# Variants of a minibinder against thrombospondin-2

The target is the laminin G-like domain of human thrombospondin-2.

Target sequence: GHQDKDTTFDLFSISNINRKTIGAKQFRGPDPGVPAYRFVRFDYIPPVNADDLSKITKIMRQKEGFFLTAQLKQDGKSRGTLLALEGPGLSQRQFEIVSNGPADTLDLTYWIDGTRHVVSLEDVGLADSQWKNVTVQVAGETYSLHVGCDLIDSFALDEPFYEHLQAEKSRMYVAKGSARESHFRGLLQNVHLVFEN

Starting binder: MARRRRRRLSPRERKLFVFLRKALKQVRKLRERGRLDSSSPLFQRFKALQSDFVDGGSSSEAAQRELAEAGEALGREQFADDGSASDFTFDLDF

Every structure and outcome here is computed, and none is measured.

## Helix 2 and the N-terminal loop

Trial 1 makes Q50S/D55T in the binder's helix 2. Q50 rests against target L151, while D55 only grazes target Q137, H146 and E196. Predicted binding is much stronger, and this becomes the baseline. Both new residues make only marginal contact, but binder R6 and R28 gain hydrogen bonds to the target backbone at K63 and E122. Less bulk beside target L151 may let the binder settle better, though the two changes cannot be separated.

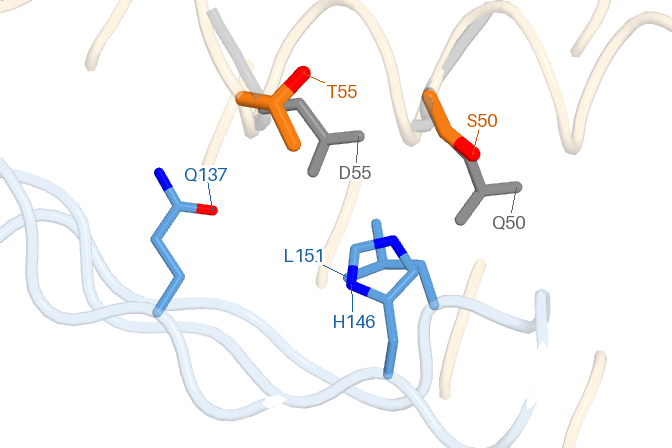
Q50S/D55T, with old side chains in gray, new ones in orange, and target Q137, H146 and L151 in blue. These views use one predicted model apiece and draw its polar contacts as dashes; only those that persist from model to model count as bonds in the text.

Trial 2, R7H, changes a loop arginine that brushes target E141. The result is slightly stronger predicted binding, so H7 is kept. The histidine lies against target E64 and G140, which may just outweigh the loss of binder R6's hydrogen bond and R21's salt bridge to target E122.

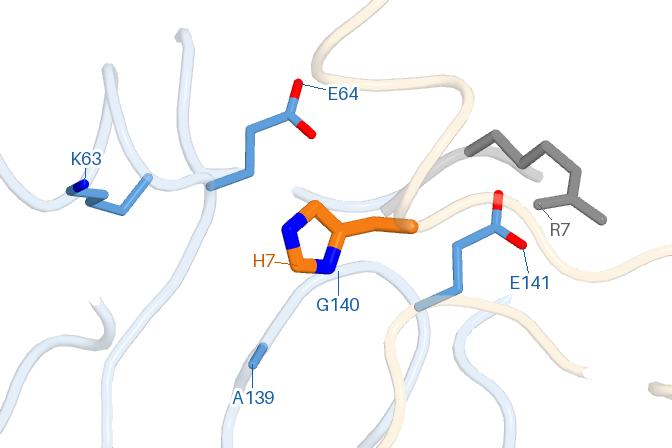
R7H beside target E64, G140 and E141.

Trial 3 is V54L in helix 2. The valine sits against target L151 and S154, and its backbone hydrogen-bonds to target Q137. Predicted binding is much weaker, and the baseline stands. Leucine keeps both packing partners, but its backbone bond switches to target S154 and the pose shifts. The larger side chain probably cannot fit without displacing the binder.

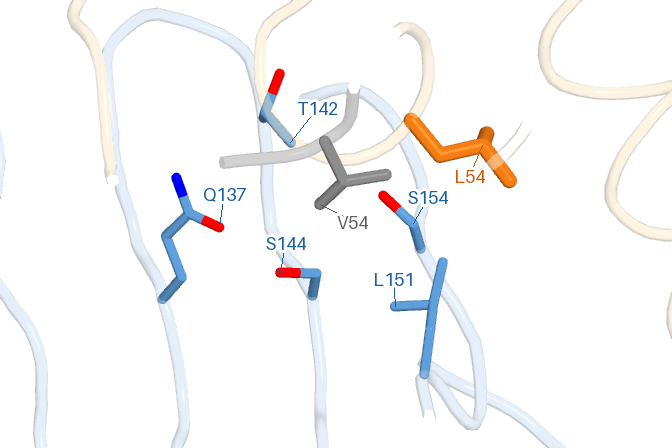
V54L among target Q137, L151 and S154.

In trial 4, S50Y replaces a serine that hardly reaches target L151. The variant is dropped, with much weaker predicted binding. Tyrosine contacts target L151 and hydrogen-bonds to target S154, yet binder R21 loses its packing there and R28 its bond to the backbone of target E122. As trial 1 suggests, bulk here seems to cost more than it earns.

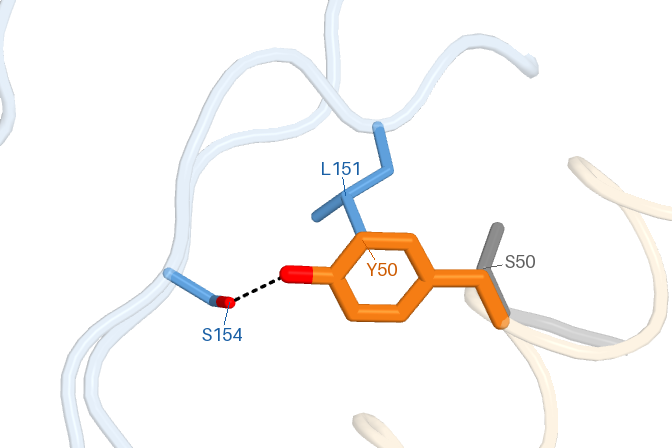
S50Y beside target L151 and S154.

Trial 5 combines R6P/S39D/F90V, at loop positions with no lasting target contact. Predicted binding comes out slightly stronger, and all three are carried forward. P6 nestles against target K63, E64, A139 and G140, while D39 and V90 stay off the interface. Proline may steady the loop, but its contribution is not isolated.

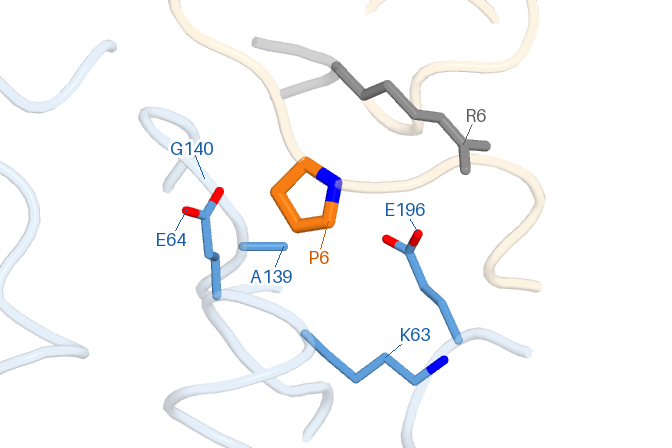
R6P near target K63, E64, A139 and G140, with the old binder laid onto the new pose.

## Along the target's strands

Trial 6 makes S51T in helix 2, where the serine hydrogen-bonds to target H146. Predicted binding is essentially unchanged, so S51 stays. Threonine keeps the bond and adds packing on the same histidine. The shared hydroxyl is probably what counts.

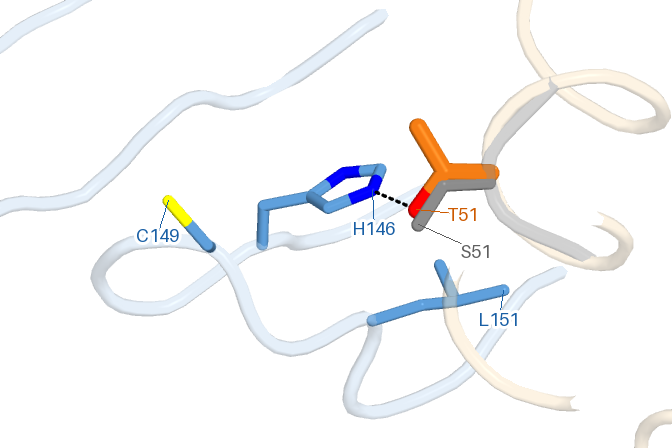
S51T with target H146, C149 and L151.

Trial 7 is L9R/R21K/S51I. L9 touches target E141 and A156, and S51 bonds to target H146. R21, in helix 1, hydrogen-bonds to the target backbone at S120 and S154, pairs with D153 and leans on S154 and F155. Much weaker predicted binding rules the set out. R9 gains polar contacts with target E141 and T142, but K21 retains only the salt bridge and I51 loses the hydrogen bond. Lysine cannot reproduce arginine's fan of hydrogen bonds, a plausible cause, though any of the changes could contribute.

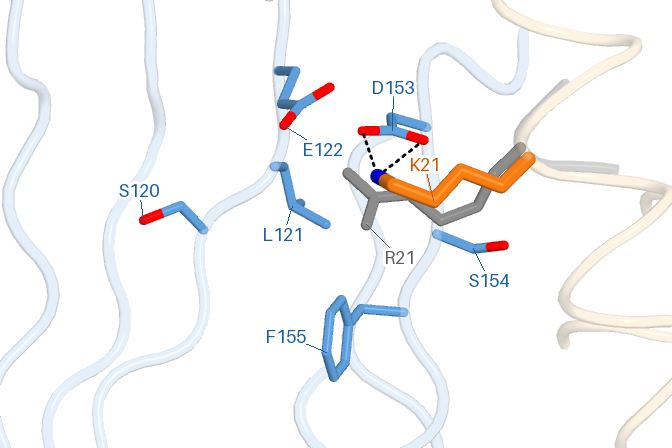
R21K among target S120, D153, S154 and F155.

Trial 8 makes A2R/L9G/F17H. A2 touches target F67 and E196, L9 holds target E141 and A156, and F17 in helix 1 covers target T142, S154, F155 and A156. Predicted binding is far weaker, and nothing is kept. R2 and G9 have no lasting contact, and H17 reaches only target A156. Lost hydrophobic packing is the likely reason, with each change's share unknown.

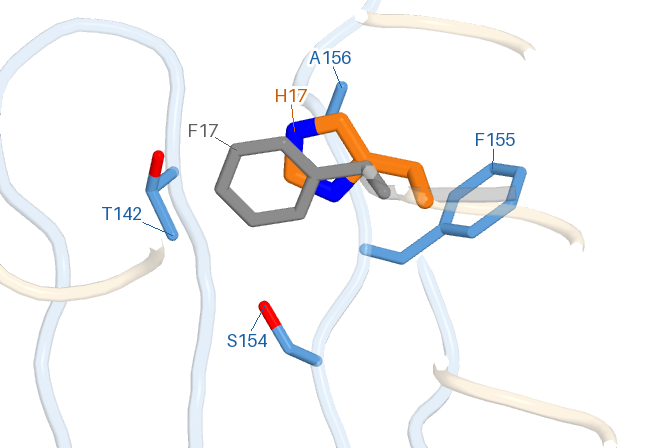
F17H against target T142, S154, F155 and A156.

Trial 9 tries P6R/L9Y/L42A. P6 lies on the target loops around E64 and G140, L9 on target E141 and A156, and L42 is off the interface. Predicted binding holds about level, leaving the baseline in place. R6 forms salt bridges with target E159 and E163, while Y9 preserves leucine's contacts and adds a hydrogen bond to target T142. Position 9 appears to accept another large side chain that packs similarly.

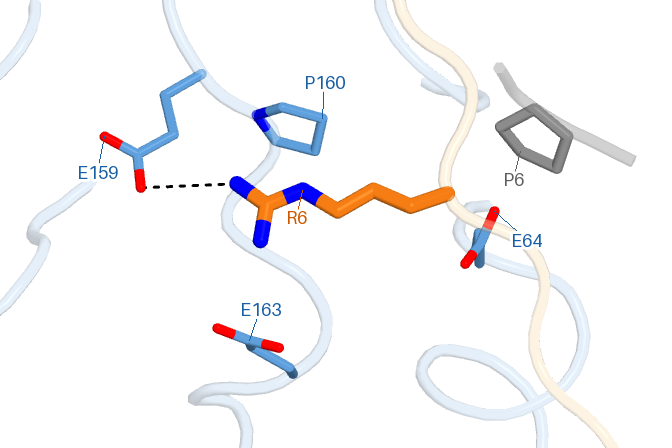
P6R near target E64, E159 and E163, with the old binder laid onto the new pose.

Trial 10, V54A, changes the valine that meets target L151, S154 and Q137. Predicted binding is weaker, so valine remains. Alanine still touches target L151 but loses S154, and its backbone bond moves from target Q137 to T142. Taken with leucine, this suggests that valine's size and shape set how the helix sits.

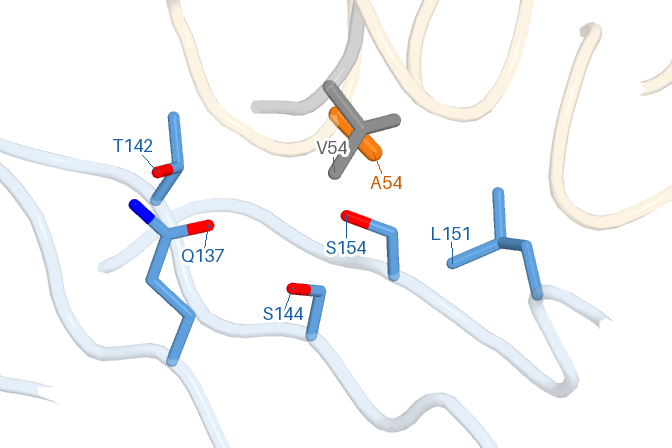
V54A among target Q137, T142, L151 and S154.

## The acidic edges and the strands between

Trial 11 is R8N/R31Y/K47I. R8 forms a salt bridge with target E141, R31 skims target D150, and K47 pairs with that aspartate while touching target C149. Predicted binding is much weaker, and the set is discarded. No reliable pose emerges, so new contacts cannot be read. Removing positive charges that face acidic residues is a reasonable suspect.

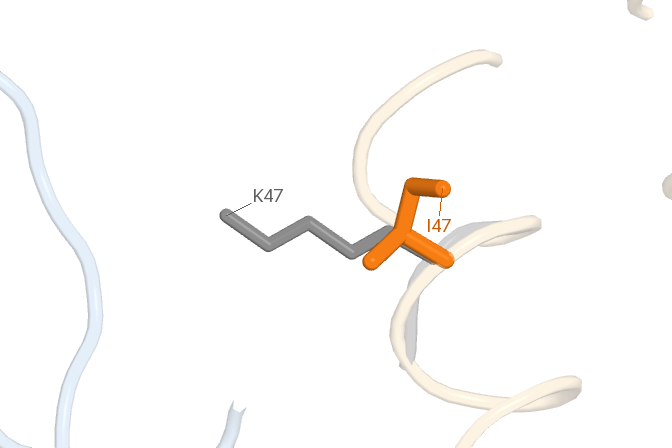
K47I, with the old binder laid onto the new pose and no target residue near enough to draw.

Trial 12 combines P6R/H7R/S51T. P6 rests on target K63, E64, A139 and G140, H7 now only grazes target G140 and E141, and S51 bonds to target H146. The combination gives weaker predicted binding and is not kept. R6 makes hydrogen bonds and a salt bridge to target E196, R7 has no lasting contact, and T51 keeps its bond. Binder L9 and F17, however, lose target A156, and R21 loses its bond to target S154. The rearranged loop may disturb these central contacts.

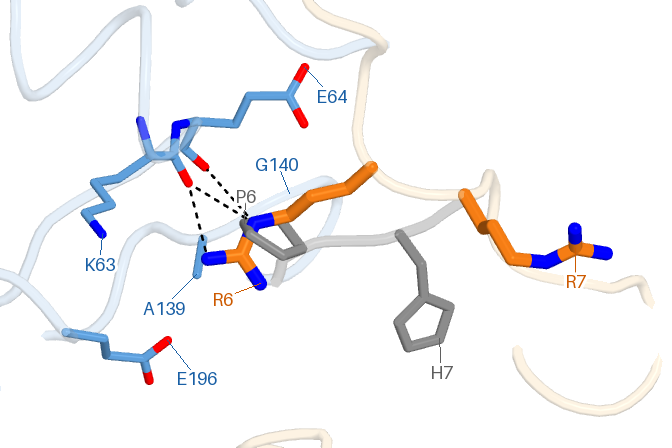
P6R/H7R near target K63, E64 and E196, with the old binder laid onto the new pose.

Trial 13 applies V54L to the current baseline, where valine still meets target Q137, L151 and S154. Predicted binding is again much weaker, and V54 stays. The backbone bond moves to target S154 as before, and binder L9 and F17 come off target A156, supporting the idea that leucine is too large.

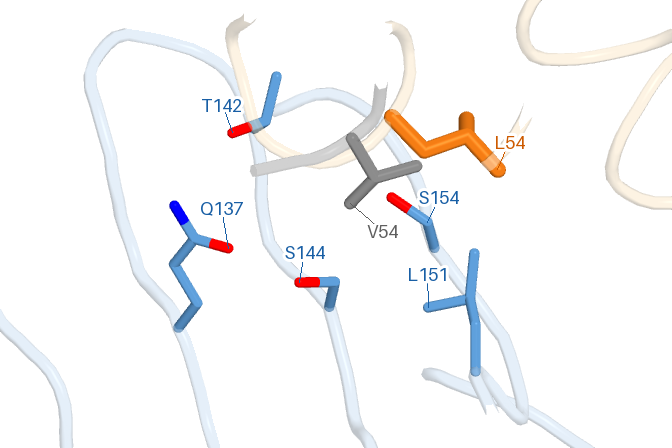
V54L beside target Q137, L151 and S154.

Trial 14 tests H7R alone, at a histidine in faint contact with target G140 and E141. Predicted binding barely moves, and H7 is retained. Arginine gains a salt bridge to target E64 and hydrogen bonds to the target backbone, while binder R28 loses its bonds to target E122, D123 and I152. These may cancel, and histidine's slight advantage in trial 2 seems to depend on context.

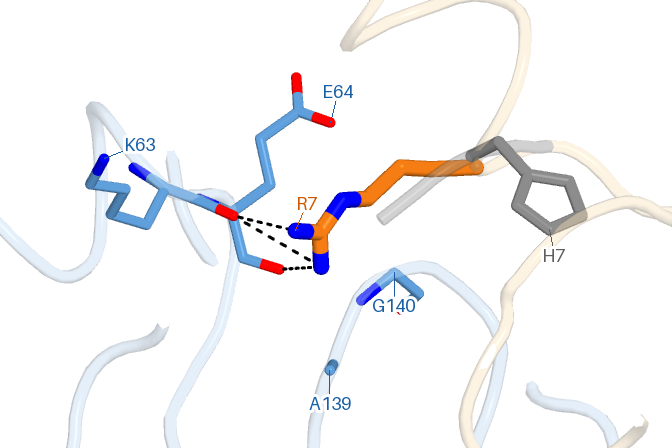
H7R with target K63, E64, A139 and G140.

Trial 15 makes E32R in helix 1, at a glutamate with no persistent target contact. Predicted binding is slightly stronger, and the change is kept. R32 only brushes target D123, while binder R28 gains packing on target D153. The contacts explain little, but reversing the charge near an acidic patch plausibly helps.

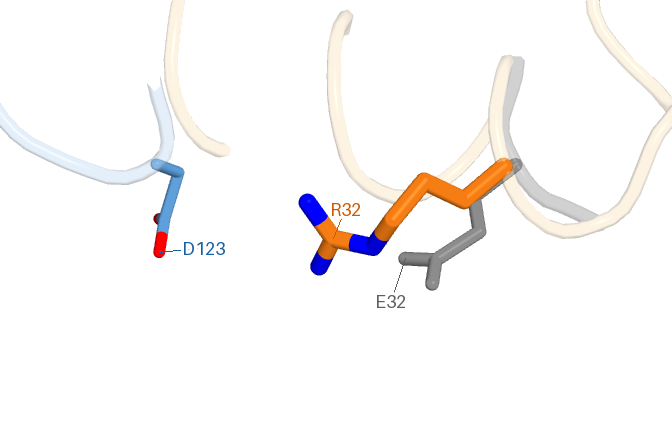
E32R near target D123.

## The whole interface

The best design carries R6P/R7H/E32R/S39D/Q50S/D55T/F90V. Its interface is confidently modelled, and its predicted binding is much stronger than that of the starting binder.

Final binder: MARRRPHRLSPRERKLFVFLRKALKQVRKLRRRGRLDSDSPLFQRFKALSSDFVTGGSSSEAAQRELAEAGEALGREQFADDGSASDFTVDLDF

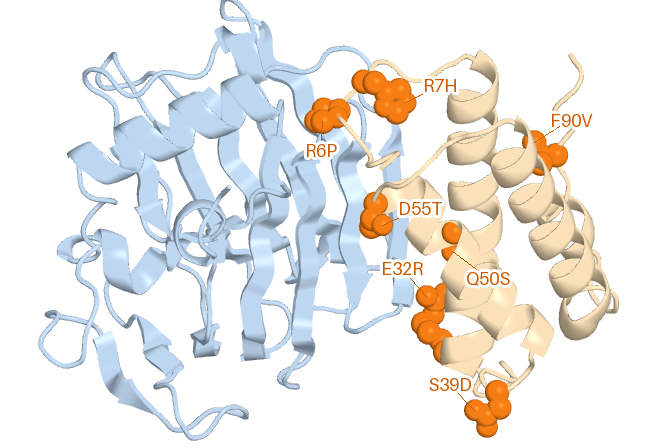
The final complex, with the target pale blue, the binder pale orange and side chains that differ from the start as orange spheres.

The predictions favor a hydrophobic center flanked by positive charge. Binder L9, F17, L24 and V54 cover the target surface around T142, L151 and S154 to A156. Binder R8 and R14 pair with target E141, R14 also with D158, R28 with D123, and R31 and K47 with D150. Arginine suits binder position 21, where it engages both target D153 and the target backbone. Most of these preferences rest on modelled contacts or combined changes.

In helix 2, the predictions favor a small residue at 50, serine or threonine at 51 for target H146, and valine at 54. Binder positions 6 and 7 are more forgiving. The predictions argue against bulk at 50, a larger or smaller side chain at 54, stripping the packing at 9 and 17, and removing the basic residues that face the target's acids.